A site lined with β-strands poses two chemical problems at once: its backbone amides and carbonyls need hydrogen-bond partners, and the largely nonpolar side chains around them need shielding from water. The site considered here belongs to an AAA family ATPase from Cyanophyceae. All structures and effects on binding are evaluated in silico, not measured.

Target sequence, possibly a single domain: MIRWLRLINFKAFENQLFEFRPLTLFSGLNSTGKSSVLQSLLLLRQSHQQELLEELGLALNGDLVRIGNAQDAFCESAQEDYIEFEIICENGIKGIWRFNYELDKKETDLLDLDFSSSTKPDNSIYQSSIFNKNFHYLQAERIGPRLVNEMSELLT

Starting minibinder, 65 residues: MISFLLQLRGGELILAETDDPEVVIALRGRAYRDSNEPPPLIHNSPEGAARAEAIVAEFERRRRQ

Here is the predicted structure of the unmutated complex.
Amino acid sequence: MIRWLRLINFKAFENQLFEFRPLTLFSGLNSTGKSSVLQSLLLLRQSHQQELLEELGLALNGDLVRIGNAQDAFCESAQEDYIEFEIICENGIKGIWRFNYELDKKETDLLDLDFSSSTKPDNSIYQSSIFNKNFHYLQAERIGPRLVNEMSELLT
Amino acid sequence: MISFLLQLRGGELILAETDDPEVVIALRGRAYRDSNEPPPLIHNSPEGAARAEAIVAEFERRRRQ
Repeated sequence: MIRWLRLINFKAFENQLFEFRPLTLFSGLNSTGKSSVLQSLLLLRQSHQQELLEELGLALNGDLVRIGNAQDAFCESAQEDYIEFEIICENGIKGIWRFNYELDKKETDLLDLDFSSSTKPDNSIYQSSIFNKNFHYLQAERIGPRLVNEMSELLT
Repeated sequence: MISFLLQLRGGELILAETDDPEVVIALRGRAYRDSNEPPPLIHNSPEGAARAEAIVAEFERRRRQ
């Protein structure tokens, strides 16, 4: 299970740590009307599905979420030119990804991985539910009879 | 609109965005049955905390029935 998520220089957050429980609730408005916490997880998952996350970078637009370009993702008050996501699971498995923000590439929709960091994600993070078949994303615009049935199967 | 992250012992990870009380109640009921824990941690503003308390209260009413 995810226990901690850190967002660095992403959307409204310069550096914010979020604690997770079996059910975690996020509310409030952001620039896109979606939680930045959920967006960070969706960005990681879609980048992995596109086979980009391990070797290349973060896809800002994909099947799960479309946040726009690098400037849209980047925290306007950031002190350094990178975005970073860190995930710590209860079993101690750690994911850490740093992505470059390049001032001459503000309109890109792929943020390059920064490989100069002294830390990298544990390879076993890619076997976690964030990246495997146990992941489910249920959107408000998709809520209907079929989604309710899918929820019942998962929630019984 | 409220965002949820539900993590089950079987490894299921469910991200949901909804303001439908029935979906919220179902999510909370499943988490409680799975973990047998008190109400989940809420990360939000005072407005979000108040909405979360309303959801918890509806769950407790349903559980007592």

The binder has three strands and two helices, and each strand hydrogen-bonds to the target's backbone. Every candidate is built on the best design so far, the incumbent, and compared with it. Mutations carry forward only when a candidate becomes the incumbent.

## Candidate 1: R30K

R30K leaves predicted affinity about the same. In the binder's first helix, Arg30 rests against target Leu155, whereas lysine touches and hydrogen-bonds to target Ser152. Binder Ala26 also meets target Val148. The exchange appears to be an even one, and the starting design remains the incumbent.

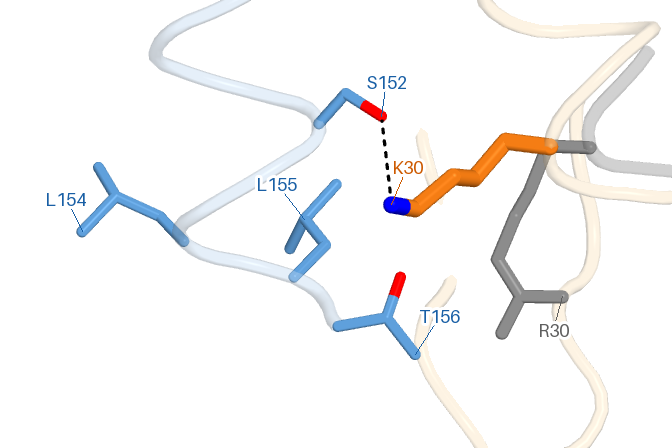
R30K, with the old side chain in gray, the new one in orange, and target Ser152, Leu154, Leu155 and Thr156 in blue. In every panel, a dashed line is a polar contact in that particular model; some don't hold up in repeat predictions, and the text doesn't count them.

## Candidate 2: R33E+E37D

With R33E+E37D, predicted affinity is essentially unchanged. Binder position 33, in the first helix, has no lasting target contact with either charge. Shortening loop residue Glu37 removes its contact with target Pro22, but binder Pro38 takes up that contact and the first helix gains others, which may compensate.

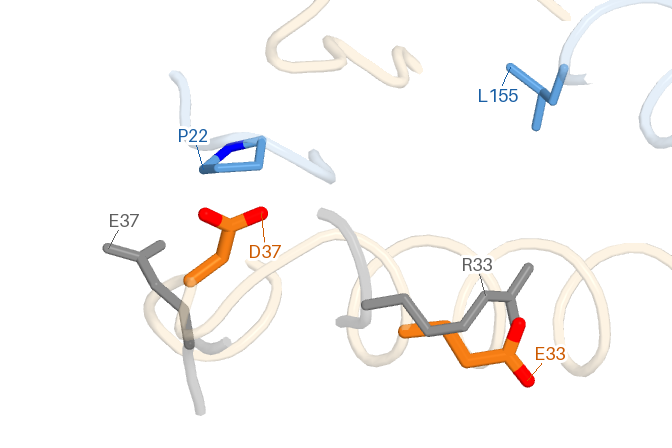
R33E+E37D, shown with target Pro22 and Leu155.

## Candidate 3: S3G+F4V

Predicted affinity is higher for S3G+F4V, which becomes the incumbent. Both mutations lie in the binder's first strand. Gly3 keeps serine's backbone hydrogen bond to target Phe26 but gives up contact with target Leu38. Where Phe4 lies against target Leu23, Val4 meets target Leu25.

Binder Leu5 now reaches target Leu38, binder Val24 touches target Leu25, and binder Glu17 bonds to the backbone of target Ser35. Valine's β-branched shape suits strands, and smaller side chains may let this one seat better, but neither mutation can be credited separately.

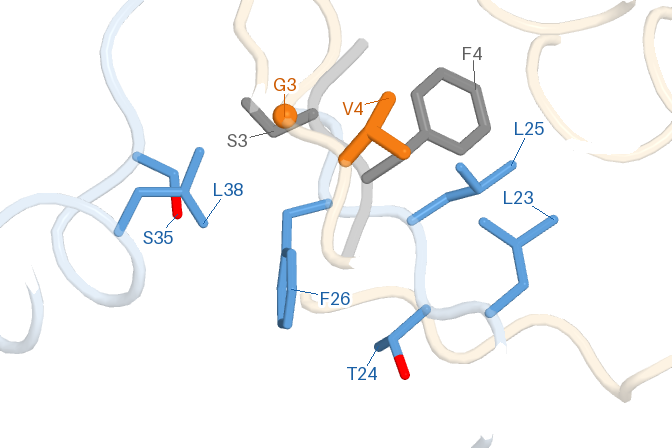
S3G+F4V, shown with target Leu23 through Phe26, Ser35 and Leu38.

## Candidate 4: L5D+L13V

L5D+L13V gives far lower predicted affinity. In the incumbent, first-strand Leu5 contacts target Phe20 and Leu38, while second-strand Leu13 lies against target Ser129, Ile130 and Phe135. The candidate cannot be placed reliably on the target. Burying a carboxylate among nonpolar groups is a plausible cause, although the shorter valine may contribute.

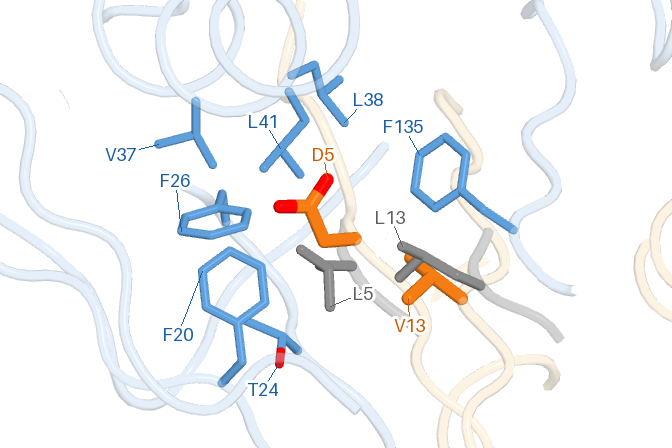
L5D+L13V among target residues including Phe20, Phe26, Leu38 and Phe135.

## Candidate 5: F59W

F59W makes little difference to predicted affinity. Neither aromatic ring at this position in the binder's second helix engages the target steadily. Small shifts elsewhere, including a new hydrogen bond from binder Asn44 to the backbone of target Ser27 and a lost contact with target Met151, bring no evident net benefit.

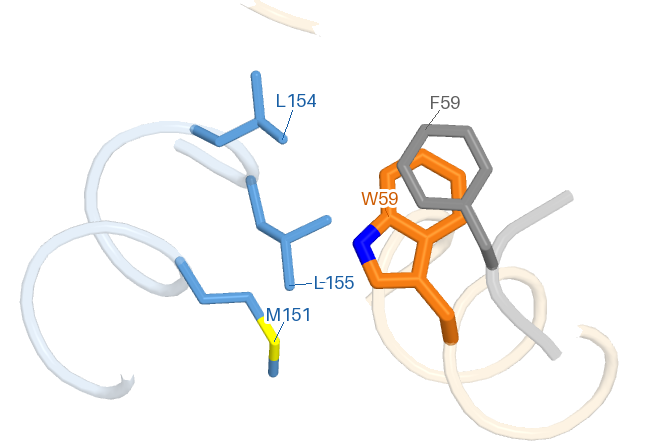
F59W, shown with target Met151, Leu154 and Leu155.

## Candidate 6: L6E

Predicted affinity is lower with L6E. Leu6, in the binder's first strand, makes a nonpolar contact with target Leu23, while glutamate only grazes that residue and target Pro22. The mutation probably sacrifices hydrophobic contact without finding a partner for its charge.

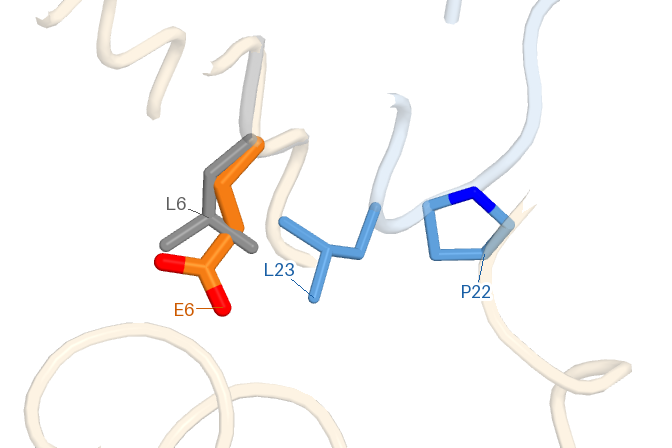
L6E beside target Pro22 and Leu23.

## Candidate 7: A16Y

A16Y lowers predicted affinity. Ala16, in the binder's second strand, just brushes target Leu38, Leu138 and Ile143. Tyrosine makes fuller contact with target Leu138 and reaches target Met151, and binder Leu6 gains target Leu155. These added contacts do not explain the decline, though the large ring may be costly to accommodate.

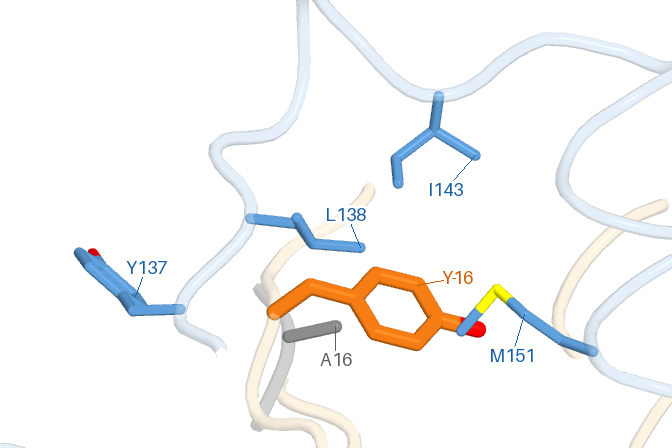
A16Y, shown with target Tyr137, Leu138, Ile143 and Met151.

## Candidate 8: P40K

With P40K, predicted affinity is far higher, and the candidate becomes the incumbent. Pro40, in the binder's third strand, makes only glancing contact with target Arg21 and Leu23. Lys40 forms backbone hydrogen bonds with target Leu23 and Leu25, lies along target Glu19, Arg21 and Thr24, and makes a salt bridge to Glu19, despite the nearby positive charge of Arg21. Binder Glu37 also gains a salt bridge to target Arg3.

Proline lacks an amide hydrogen and restricts the backbone. Replacing it probably lets the strand realign and pair more fully, so the benefit may owe as much to losing proline as to gaining lysine.

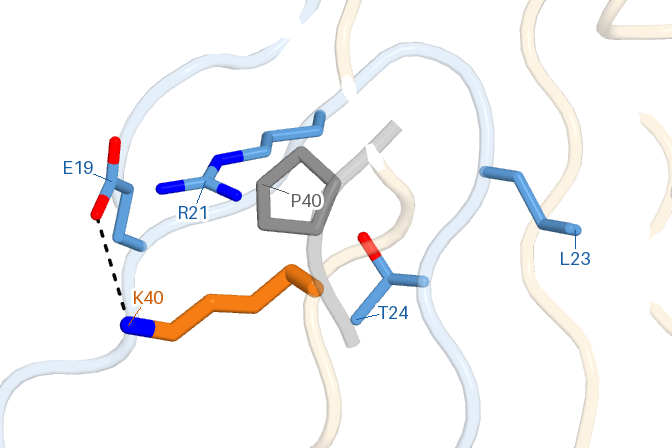
P40K with target Glu19, Arg21, Leu23 and Thr24, the old binder overlaid on the new pose.

## Candidate 9: Q7R

Q7R results in much lower predicted affinity. First-strand Gln7 touches target Met1 and Ile2 and hydrogen-bonds to the backbone of target Ile2 and Arg21. Arginine keeps these interactions and adds a salt bridge to target Glu90, but it also approaches target Arg3, and binder Lys40 no longer lies against target Glu19. Charge repulsion and extra length may outweigh the new bridge.

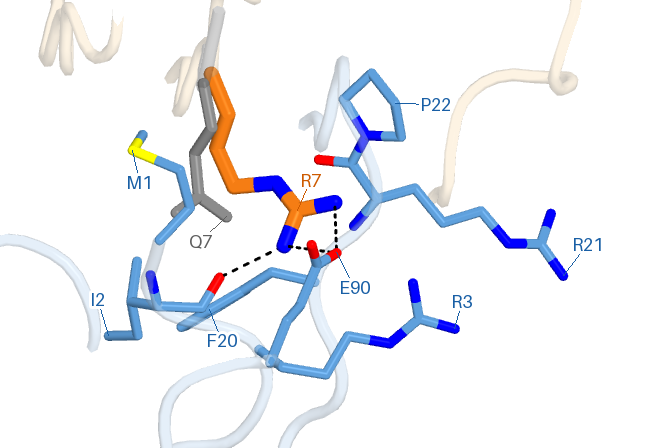
Q7R among target residues including Met1, Ile2, Arg3, Arg21 and Glu90.

## Candidate 10: V4K

For V4K, predicted affinity is far lower. Binder Val4 sits against target Leu25 in the incumbent, and with lysine no dependable bound arrangement emerges. A long, charged side chain is presumably a poor match for this nonpolar spot on the first strand.

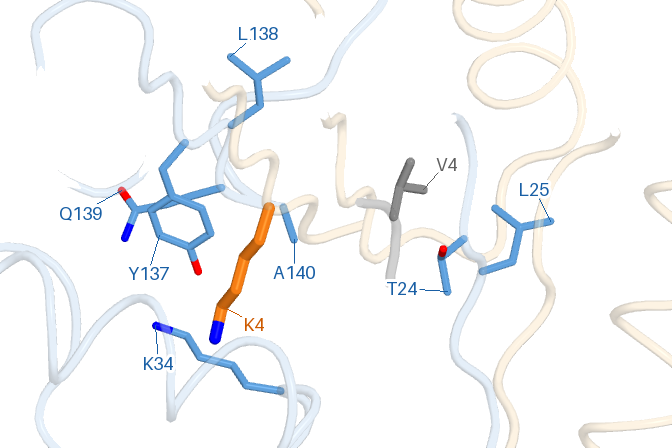
V4K overlaid on the incumbent's pose, with target residues including Leu25, Lys34, Tyr137 and Leu138.

## Candidate 11: G3I

Predicted affinity holds steady with G3I. Isoleucine preserves the first strand's backbone bond to target Phe26 and adds contacts with target Phe26, Lys34 and Leu38. Meanwhile, binder Leu5 loses target Phe26 and binder Leu15 loses target Leu42, so gains and losses may cancel. Gly3 stays, although the position evidently has room for more.

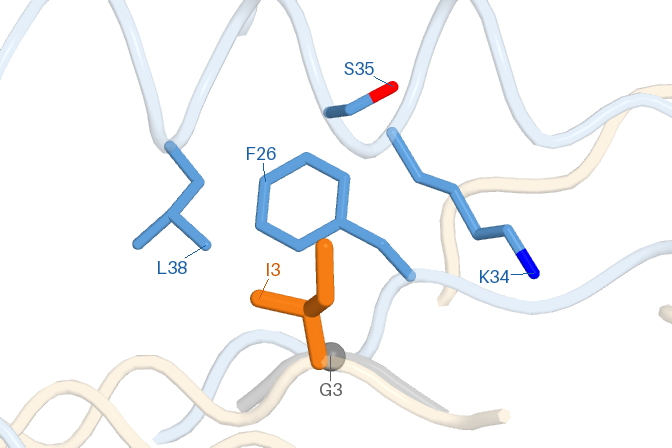
G3I, shown with target Phe26, Lys34, Ser35 and Leu38.

## Candidate 12: L5F+Q7M

The first-strand pair L5F+Q7M has much lower predicted affinity. Phe5 retains target Phe20 and Phe26 but trades target Leu38 for contacts with Ile2, Thr24 and Leu41. Met7 keeps its backbone pairing with target Pro22, yet cannot reproduce glutamine's side-chain hydrogen bonds to target Ile2 and Arg21. Either the lost bonds or the bulkier ring could be responsible.

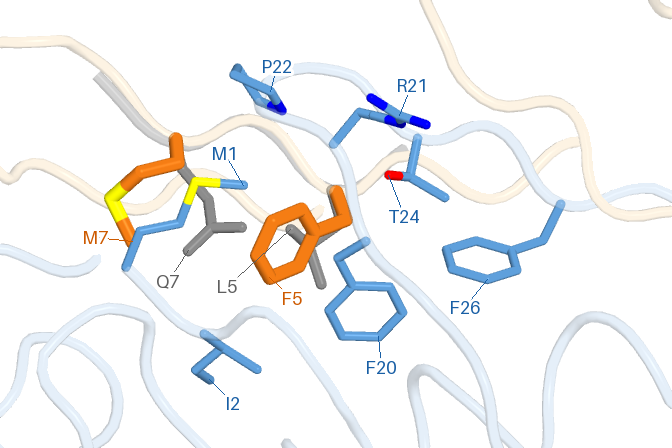
L5F+Q7M among target residues including Met1, Ile2, Phe20, Arg21 and Phe26.

## Candidate 13: Q7R+E37D

Predicted affinity is far lower for Q7R+E37D. Binder Arg7 again bridges to target Glu90 while sitting near target Arg3, and here it lacks the bond to the backbone of target Arg21. In the binder's loop, the shorter Asp37 loses the salt bridge to target Arg3. Since Q7R alone causes a large decline, any additional cost of E37D is uncertain.

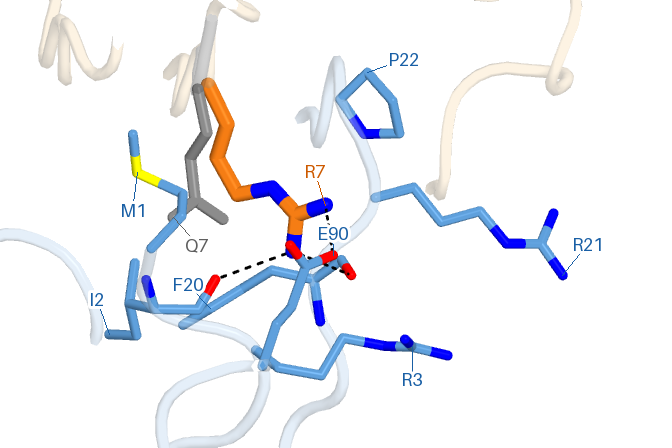
The Q7R mutation of this pair, with target residues including Ile2, Arg3, Phe20 and Glu90.

## Candidate 14: G48A

G48A yields higher predicted affinity and is carried forward in a new incumbent. In the binder's second helix, Gly48 makes a backbone hydrogen bond to target Ser27. Alanine keeps the bond and also nestles against that serine. Its methyl group may fill a small gap, and its greater helix propensity may steady the helix.

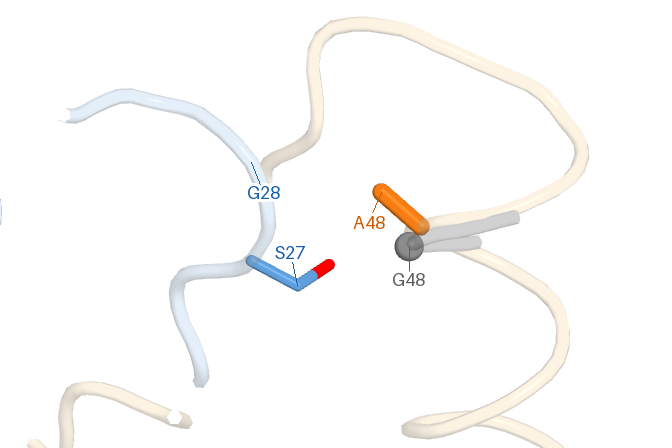
G48A beside target Ser27 and Gly28.

## Candidate 15: L15K+N44S

With L15K+N44S, predicted affinity is much lower. Second-strand Leu15 sits among target Leu41, Leu42 and Phe135. Lysine leaves this cluster for target Leu38, and its backbone partners shift from target His136 and Leu138 to Leu138 and Ala140. In the binder's loop, Ser44 loses target Leu29 but gains a backbone bond to target Ser27. Charge at a hydrophobic anchor seems the likelier cause, though the mutations are not tested apart.

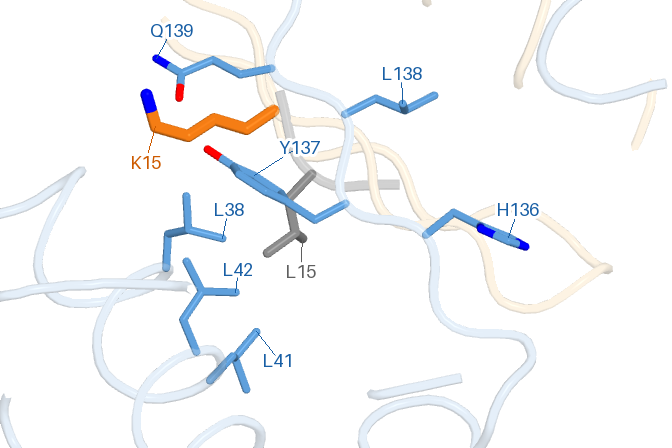
The L15K mutation, with target Leu38, Leu41, Leu42 and His136 through Gln139.

## Candidate 16: I14T

I14T has no appreciable effect on predicted affinity. Threonine keeps this second-strand position against target His136 and Leu138, while losing target Leu155. Both side chains are β-branched, which may explain why the smaller, more polar one is tolerated.

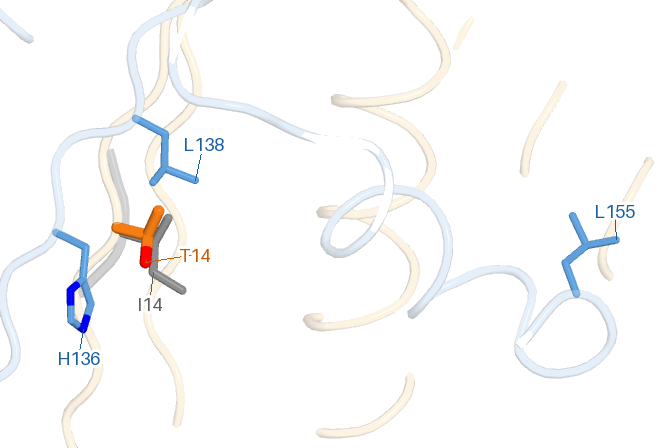
I14T, shown with target His136, Leu138 and Leu155.

## Candidate 17: S35F

Predicted affinity stays about level with S35F. Binder loop residue Ser35 touches target Pro22, and phenylalanine extends to target Met1 as well. Hydrogen bonds from binder Gln7 to target Arg21 and from binder Glu17 to target Ala140 are lost, perhaps offsetting the added surface.

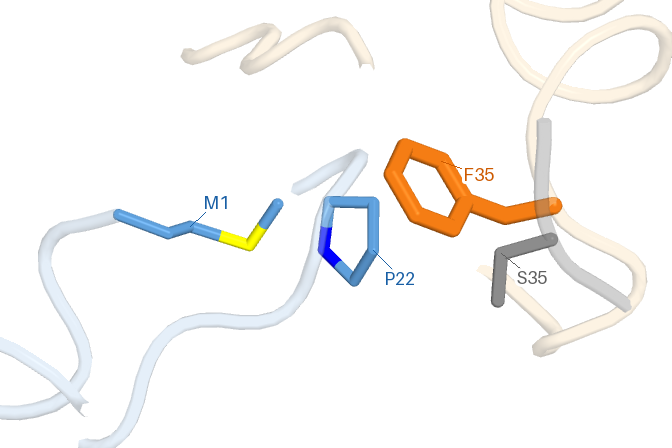
S35F beside target Met1 and Pro22.

## Candidate 18: I42M+A48Y

I42M+A48Y leads to far lower predicted affinity. In the third strand, Met42 preserves isoleucine's backbone bonds and its contacts with target Phe18, Phe20, Thr24 and Phe26, but loses target Leu29. In the second helix, Tyr48 spreads beyond target Ser27 to Gly28 and Leu29. The binder's first strand loses interactions at Ile2, Leu5 and Gln7. Tyrosine's bulk may unseat the binder, or flexible methionine may support its strand less well; the pair does not distinguish these possibilities.

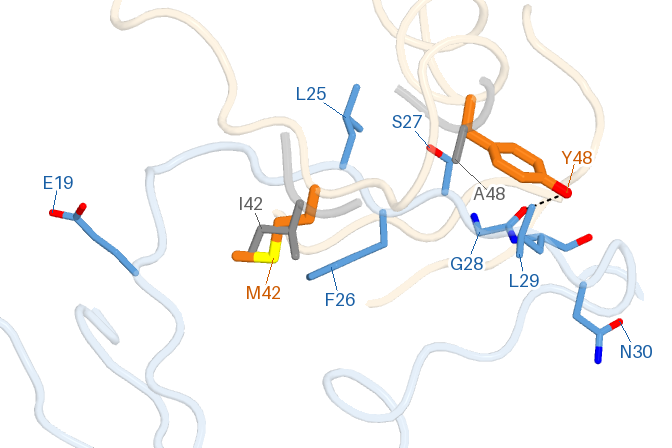
I42M+A48Y, shown with target Glu19 and Leu25 through Asn30.

## The final design

The best design overall is candidate 14, which carries S3G+F4V+P40K+G48A and has far higher predicted affinity than the start.

Final sequence: MIGVLLQLRGGELILAETDDPEVVIALRGRAYRDSNEPPKLIHNSPEAAARAEAIVAEFERRRRQ

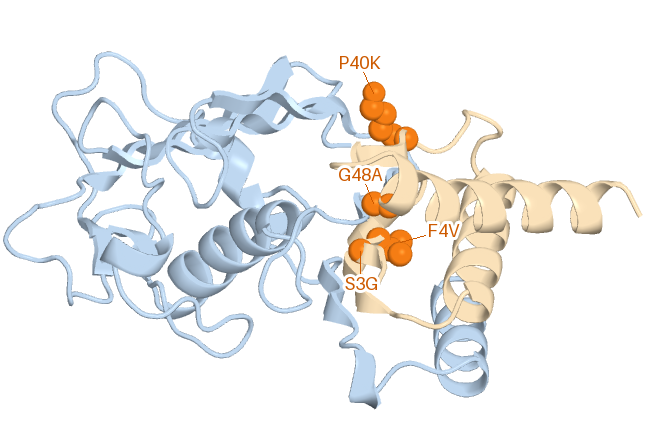
The final complex, with the target in pale blue, the binder in pale orange and side chains that differ from the start as orange spheres.

## What the target wants from a binder

The predictions favor three binder strands paired with the target's backbone and anchored by aliphatic side chains. Val4 and Leu6 cover target Leu25 and Leu23, Leu5 and Ile42 meet target Phe20 and Phe26, and Leu13 and Leu15 engage the patch around target Phe135. The evidence for positions 5, 13, 15 and 42 comes from contacts and paired mutations only.

Around this core, the predictions favor glutamine at binder position 7, whose neutral amide bonds to the target's backbone, and lysine over proline at 40, where it can both pair as a strand and reach target Glu19. At 48 they favor a small, helix-forming alanine. Binder positions 3, 14, 30, 33, 35 and 59 tolerate the substitutions tried.

The changes to avoid are those that accompany lower predicted affinity: charge at binder positions 4, 5, 6 or 15, arginine at 7, tyrosine at 16, and possibly large rings at 5 and 48. In these models, a side chain that matches the local space and polarity serves better than one that simply touches more of the target.